# Substitutions in a minibinder against a YdcF family protein

The target is a YdcF family protein from Myxococcota, possibly a single domain of it. Its site combines helices with adjoining loops and presents a mixture of charged, aromatic and aliphatic side chains.

Target sequence: MLRLRTLVKIVMGVSLVGTLGIATTNLIVIRTGVPIYEQADQLPNKTVILVPGARVYQDGTPYPALEDRLVAALEAWKLGKATRILVSGDHQYNGYDEVNGMRTWLLEAGVPSEVIFMDHAGLRTLDTMARAAQVFGVKDAILCTQRFHLSRSLFLAHQAGIDAVGLTADRRIYPKAPLDAVREAIARTVAILDTTVFHTQPKFAGPPISLEGDAAQTHDRWTQRTD

Starting 93-residue minibinder: SERAREALRLAKQYRKLRVELLVEGGPNLSDEARRLLQAADYTIFRGYYPDDKNRGRDDEYGYDPYAGLDDVDPDRARELLRQLREQLRKLRQ

Here is the predicted structure of the unmutated complex.
């Protein structure tokens, strides 16, 4: 009886600490993951629009969520809120290629090739932000992604030293939105741990690439990924 | 299948039209146009749902609009596209 009571107290105490930790880390990320804009005409001017990758089909066609991030980026670019677009995603050796999918979409929408810079090693949101700062020299940016993801994206951008603002990319109802919200709560806790406890680095580093230089230097993955 | 090929053509037309409406309209897009876009999304982009879980298992940010092409009602889709084109024409005036 004494052993059972002690075990119950330990389990309740560990559960309480875990719950408070998740709540606290989420509050930090949400409160510091600002500012967020709903409309492109309200954005301040920044040097680059940064689009994190998401799922594409085998032929590179963006899934609806990624397409809507690109719609938001196109809105901001057409209004002159930035003169460069950096698309950052996963470009695997096996042909799965978010980055060329995003570039092709933007070209077909009328964005000139010299405007589009490509990060082929944006494997996670952390990698996208760290590489934007460390490889591409990004100092300030407009981030285009869905609202549920924006707080963590902005938090990670700020931790990488980027003066970032968010533009929501929600342009339709997404069927998996409730699941994404649950996953995001856990991801916010992981983002705090990655930045404050583990000091997690991007999987691939690389030589600096200037956004003032030739965008064509970013077109091949082999200069950015060794796998 | 002929039905799936026609649905794919309509989905591609819808996709291009949707981008034009959203970007050109921005905050000025009418409530009717927004309602039509939502209806067209449901009709043409049927998406993956629990029954189609094998196609989008690792996609945490959306759905597969081409998963249900055989289930698309082409007459309904064509009518929605016609209405959306009219909305774009009004927007461009």

All structures and outcomes were computed, not measured. Each round altered the best design so far, called the reference, and was compared with it.

## Round 1: R18M

The R18M variant's predicted hold on the target was far looser than the reference's. Arg18, in the binder's first helix, had formed a salt bridge with target Asp68 and a hydrogen bond to the Arg171 backbone, despite lying against the like-charged Arg172. Methionine can supply neither bond, and the variant could not be placed reliably.

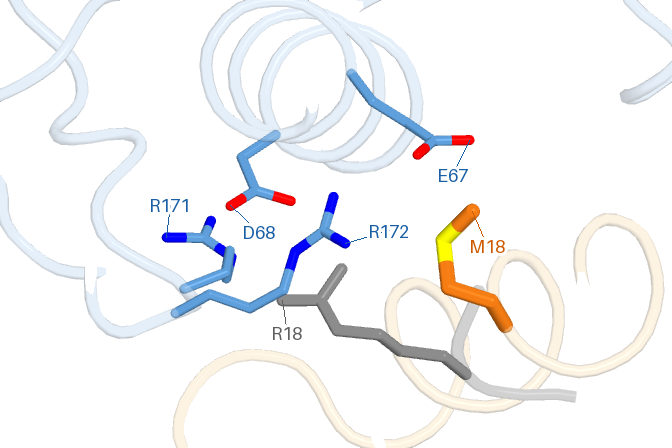
R18M with target Glu67, Asp68, Arg171 and Arg172, showing the old side chain in gray, the new in orange and target residues in blue. In every panel, a dashed line is a polar contact in that particular model; some don't hold up in repeat predictions, and the text doesn't count them.

## Round 2: R18I and V19I

Bearing R18I and V19I, the binder was predicted to bind much less strongly. Isoleucine removed Arg18's polar group and enlarged neighboring Val19, which had rested on target Trp105. No dependable pose emerged, though round 1 suggested that losing the arginine was explanation enough.

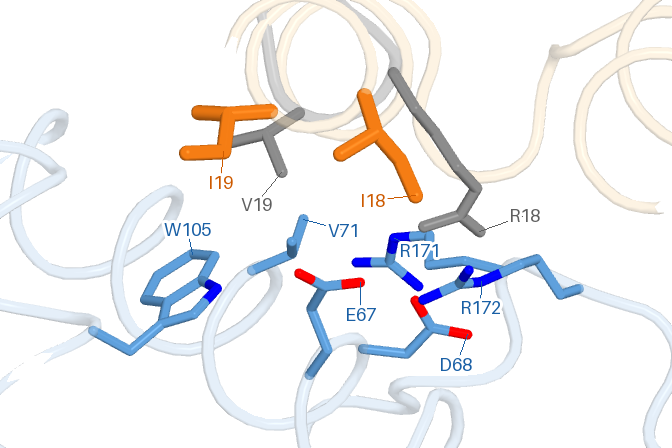
R18I and V19I with target Asp68, Trp105, Arg171 and Arg172.

## Round 3: Y61F

The Y61F variant's affinity was estimated to be close to the reference's. In the binder's long loop, Tyr61 had leaned on target Phe148; without the hydroxyl, the ring met target Tyr96 in a shifted pose. One aromatic contact apparently replaced another, and the reference stayed.

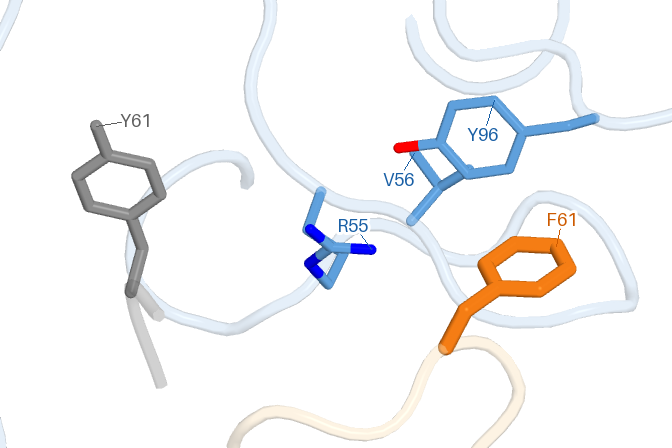
Y61F with target Arg55, Val56 and Tyr96, the old binder superposed on the new pose.

## Round 4: R15L

When R15L was made, the binder was expected to bind far worse. Arg15, in the first helix, had lain along target Glu67, pairing with its charge and hydrogen-bonding to the Pro62 backbone. Leucine offers only hydrocarbon to this polar patch, which may be why no convincing pose was found.

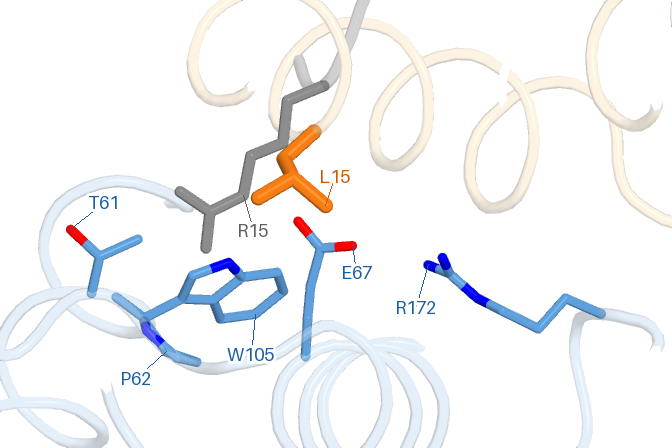
R15L with target Thr61, Pro62 and Glu67.

## Round 5: D41N

Computationally, the D41N binder compared very unfavorably with the reference. Asp41, in the second helix, had made a salt bridge with target Arg172, whereas asparagine kept only a hydrogen bond. The two side chains are nearly the same shape, so the charge was probably what mattered.

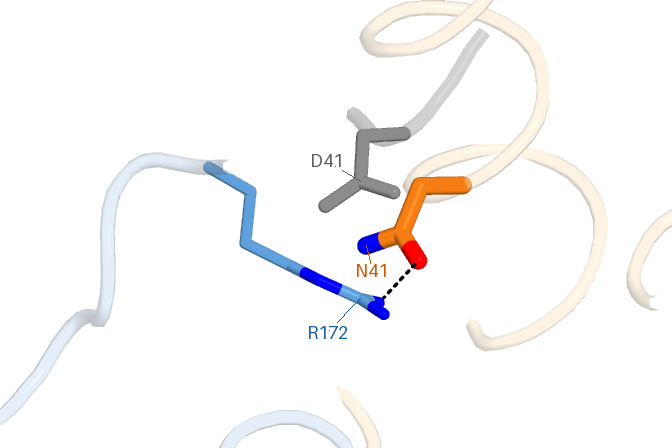
D41N with target Arg172.

## Round 6: D41N and E60D

With D41N and E60D, the binder likely ranked below the reference. Asn41 again hydrogen-bonded to target Arg172, now also lying against it. Loop residue Glu60 had grazed target Asp180, while the shorter Asp60 grazed Arg55. The pose shifted, bringing binder Arg18 against target Arg171 and binder Gln38 against Ile173. The loss was smaller than with D41N alone, suggesting partial compensation by E60D.

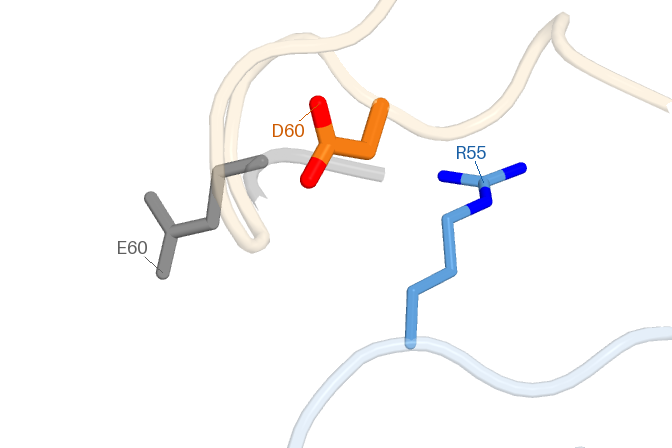
E60D with target Arg55, the old binder superposed on the new pose.

## Round 7: V19A and Y66R

Judged against the reference, the variant with V19A and Y66R had a firmer predicted hold. Ala19 still touched target Trp105. Loop residue Tyr66 had rested on target Tyr57, but Arg66 found no lasting partner, and the pose shifted. A smaller residue 19 may have let the helix settle differently, but the contacts did not explain the gain, and neither substitution was tested alone. Both were carried forward in the new reference.

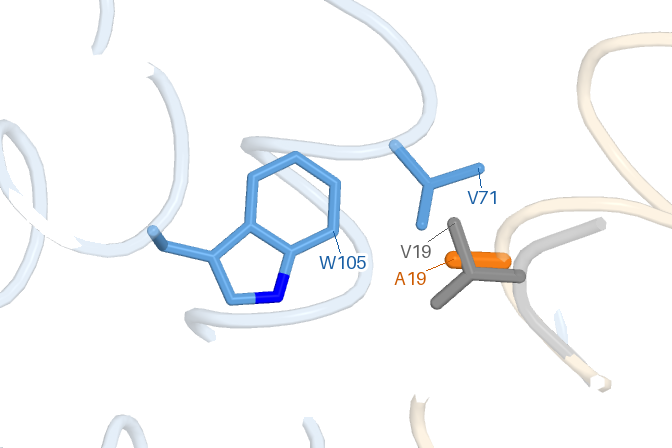
V19A with target Val71 and Trp105.

## Round 8: R18Y

Bearing R18Y, the binder was modelled as binding much less strongly, and its placement was uncertain. Arg18 had retained its bonds to target Asp68 and the Arg171 backbone. Tyrosine can donate a hydrogen bond, but its rigid, neutral ring seemed a poor replacement for a flexible cation.

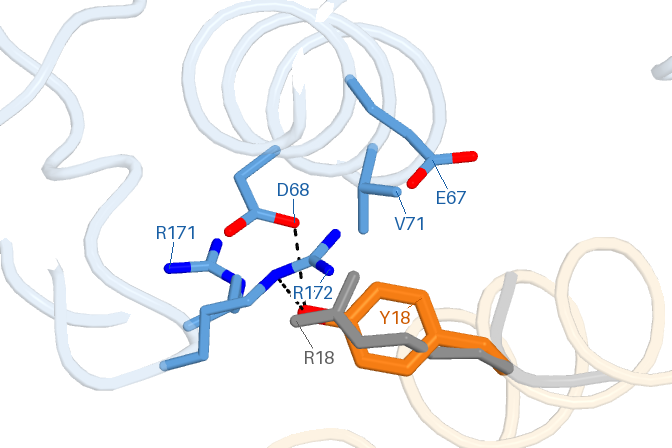
R18Y with target Glu67, Asp68, Arg171 and Arg172.

## Round 9: L22M

The L22M variant's affinity was estimated to be far lower than the reference's. Leu22, in the first helix, had nestled against target Val71 and Arg171; methionine gave no trustworthy pose. Both are hydrophobic, so leucine's compact, branched shape may have been important.

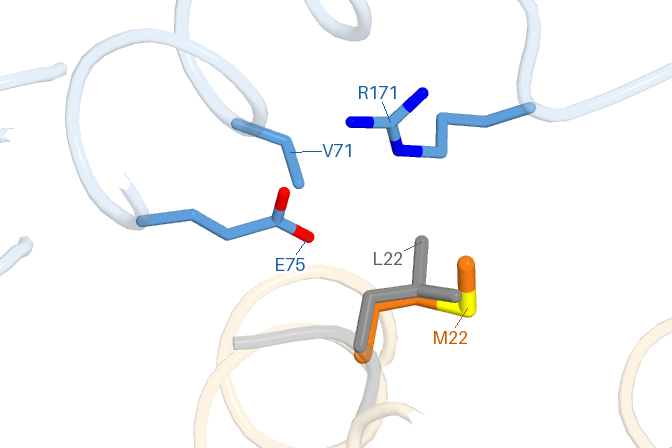
L22M with target Val71, Glu75 and Arg171.

## Round 10: D41Y

When D41Y was made, binding was predicted to be much worse, with no reliable complex. Asp41 had both touched target Arg172 and paired with its charge. An aromatic ring can stack on arginine, but here it evidently could not stand in for the carboxylate.

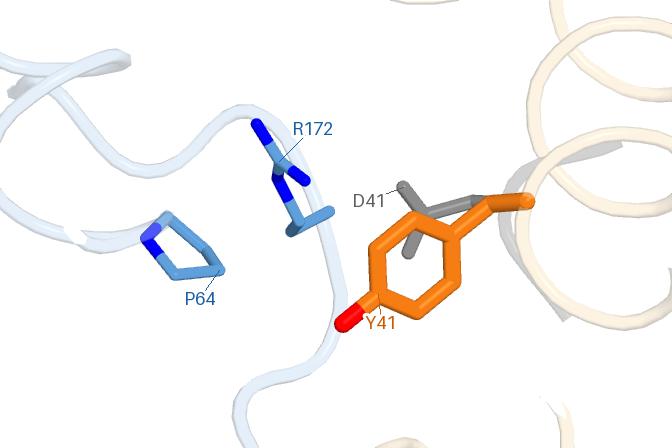
D41Y with target Pro64 and Arg172, the variant superposed on the earlier design's pose.

## Round 11: R15E

Computationally, the R15E binder fared far worse than the reference. Arg15 had lain against target Glu67 in this reference, without the earlier salt bridge. In a different pose, Glu15 touched target Pro64 and Glu67 and formed a salt bridge with Arg172. Repulsion from Glu67 plausibly outweighed that new pairing.

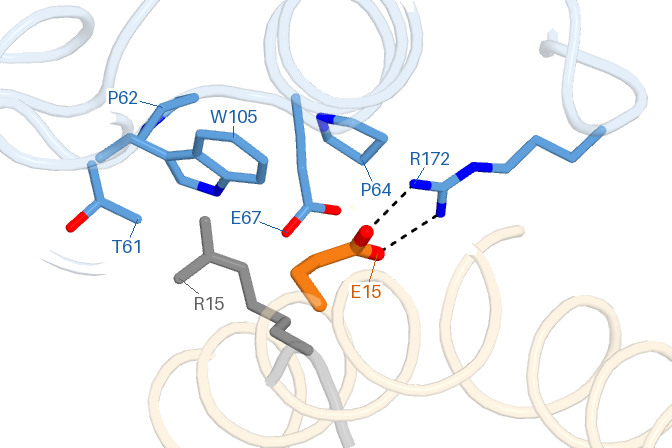
R15E with target Pro64, Glu67 and Arg172.

## Round 12: A19G

With A19G, the binder likely ranked well below the reference, and no pose was credible. Glycine removed the methyl group that had touched target Trp105. It also favors helices less than alanine does, and either effect could have contributed.

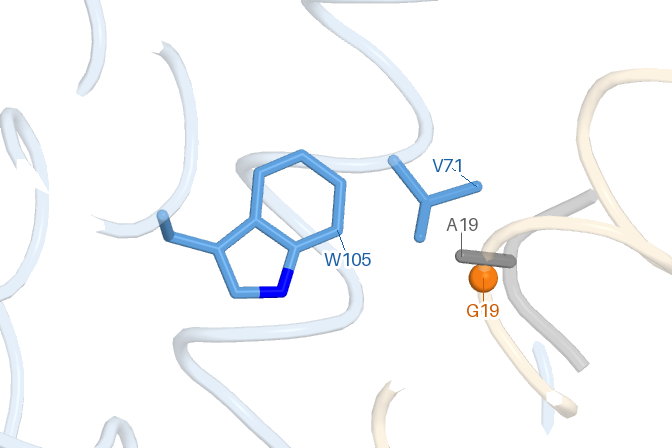
A19G with target Val71 and Trp105.

## Round 13: G25A and P27G

The predicted hold of the variant with G25A and P27G was neither firmer nor looser. Residue 25, ending the first helix, made no persistent contact in either form. In the following loop, Pro27 had sat against target Gln39, which glycine only brushed as the pose shifted. That contact seemed dispensable, but the reference was kept.

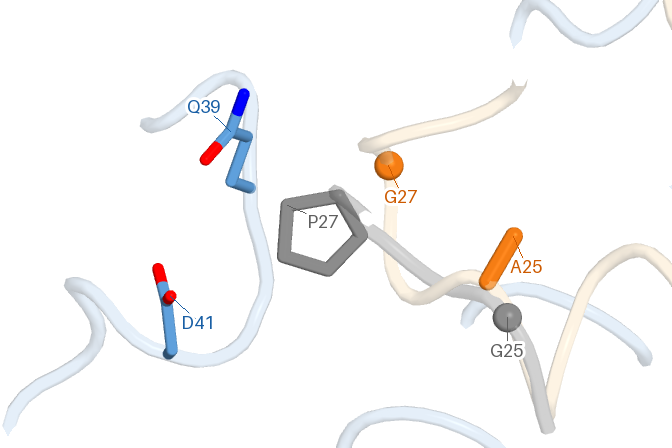
G25A and P27G with the target's Gln39 and Asp41.

## Round 14: D41Q and E60W

Bearing D41Q and E60W, the binder was expected to bind far less strongly, and it could not be positioned with confidence. Glutamine removed the charge that paired with target Arg172, while bulky tryptophan replaced a glutamate lying against target Lys176. Given round 5, the lost salt bridge could have sufficed, leaving tryptophan's effect unknown.

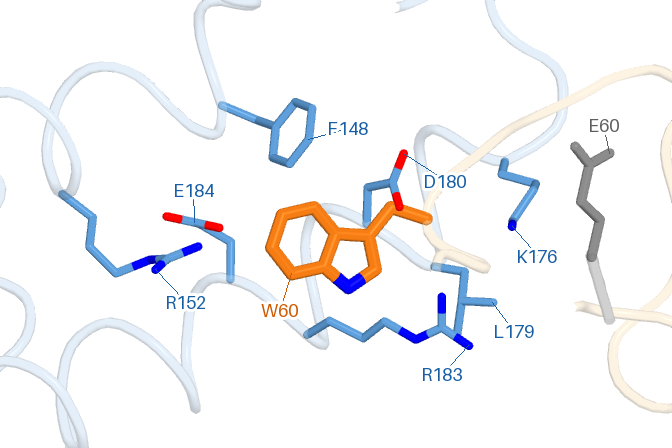
E60W with target Phe148, Lys176, Asp180 and Arg183, the variant superposed on the earlier design's pose.

## Round 15: R18W

The R18W variant's estimated affinity fell far below the reference's, and its pose was unresolved. Arg18 had bridged target Asp68 and the Arg171 backbone. Like methionine, isoleucine and tyrosine, tryptophan lacks the charge to do so, which was probably their shared problem.

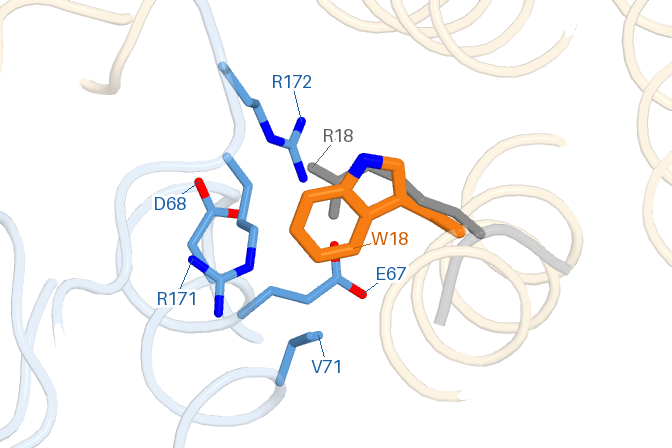
R18W with target Glu67, Asp68, Arg171 and Arg172.

## Round 16: R15N

When R15N was made, the binder was predicted to bind worse. Asparagine kept arginine's contact with target Glu67, and a shifted pose brought binder Leu8 against the target's Tyr57, Asp59 and Thr61. The loss was milder than with leucine or glutamate, suggesting that a neutral polar group was a partial substitute for a positive one.

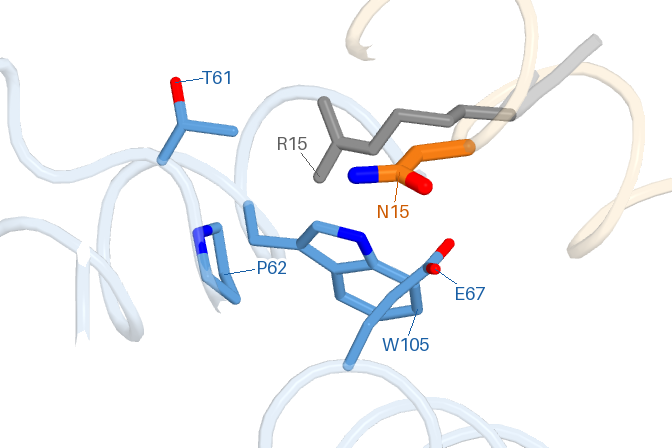
R15N with target Thr61, Pro62 and Glu67.

## Round 17: Y42R

Computationally, the Y42R binder compared favorably with the reference. Neither side chain at this second-helix position made sustained contact with the target. Elsewhere, binder Tyr49 gained contact with target Pro175, binder Asp59 with target Tyr63, and binder Tyr61 with target Ala54. The benefit was presumably indirect, perhaps through the seating of the long loop, and Y42R was kept.

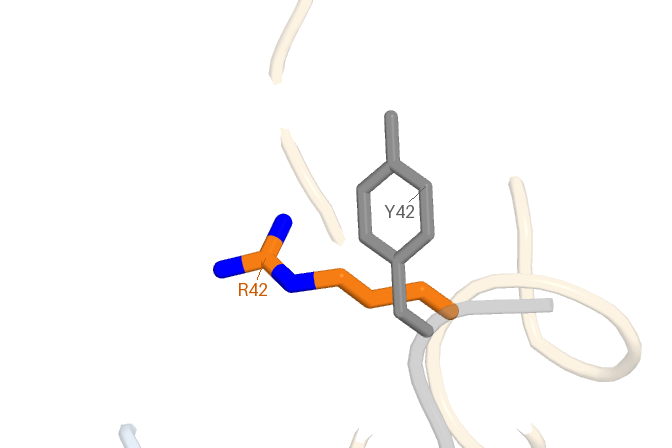
Y42R, with no target residue near enough to be drawn.

## The resulting design

The best design carried V19A, Y42R and Y66R. Its predicted binding was far better than that of the start, with a confidently modelled interface.

Final sequence: SERAREALRLAKQYRKLRAELLVEGGPNLSDEARRLLQAADRTIFRGYYPDDKNRGRDDEYGYDPRAGLDDVDPDRARELLRQLREQLRKLRQ

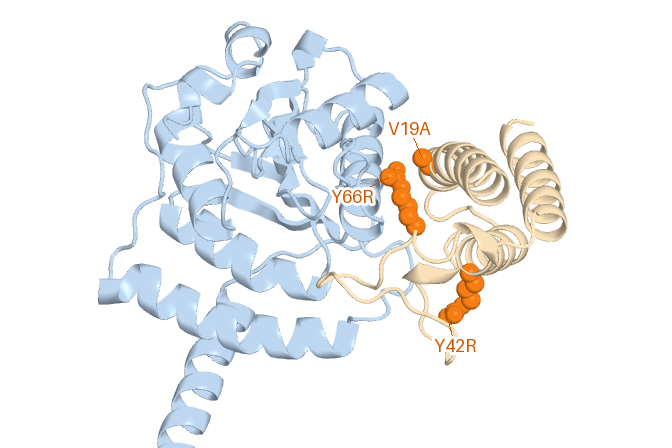
The final complex, with the target pale blue, the binder pale orange and the side chains that differ from the start as orange spheres.

## What this target wants

The predictions favored complementary charges: binder Arg15 and Arg18 facing target Glu67 and Asp68, and binder Asp41 facing target Arg172. Beside these, they favored a closely fitting hydrophobic face, with Ala19 on target Trp105 and Leu22 on Val71 and Arg171. Binder Val23, never varied, extended that face to target Leu74.

In the final model, the long loop supplied the other main surface. Binder Tyr48, Tyr49, Pro50 and Tyr63 gathered around target Pro175, and binder Tyr61 met Phe148 and hydrogen-bonded to Arg69, although phenylalanine had been tolerated there earlier. Binder Arg66 now engaged target Tyr57 and Thr61 and formed a salt bridge with target Asp59. Arginine was also preferred to tyrosine at 42, without direct contact.

The predictions argued against removing the charge at binder positions 15, 18 or 41, reversing it at 15, and placing glycine at 19 or methionine at 22.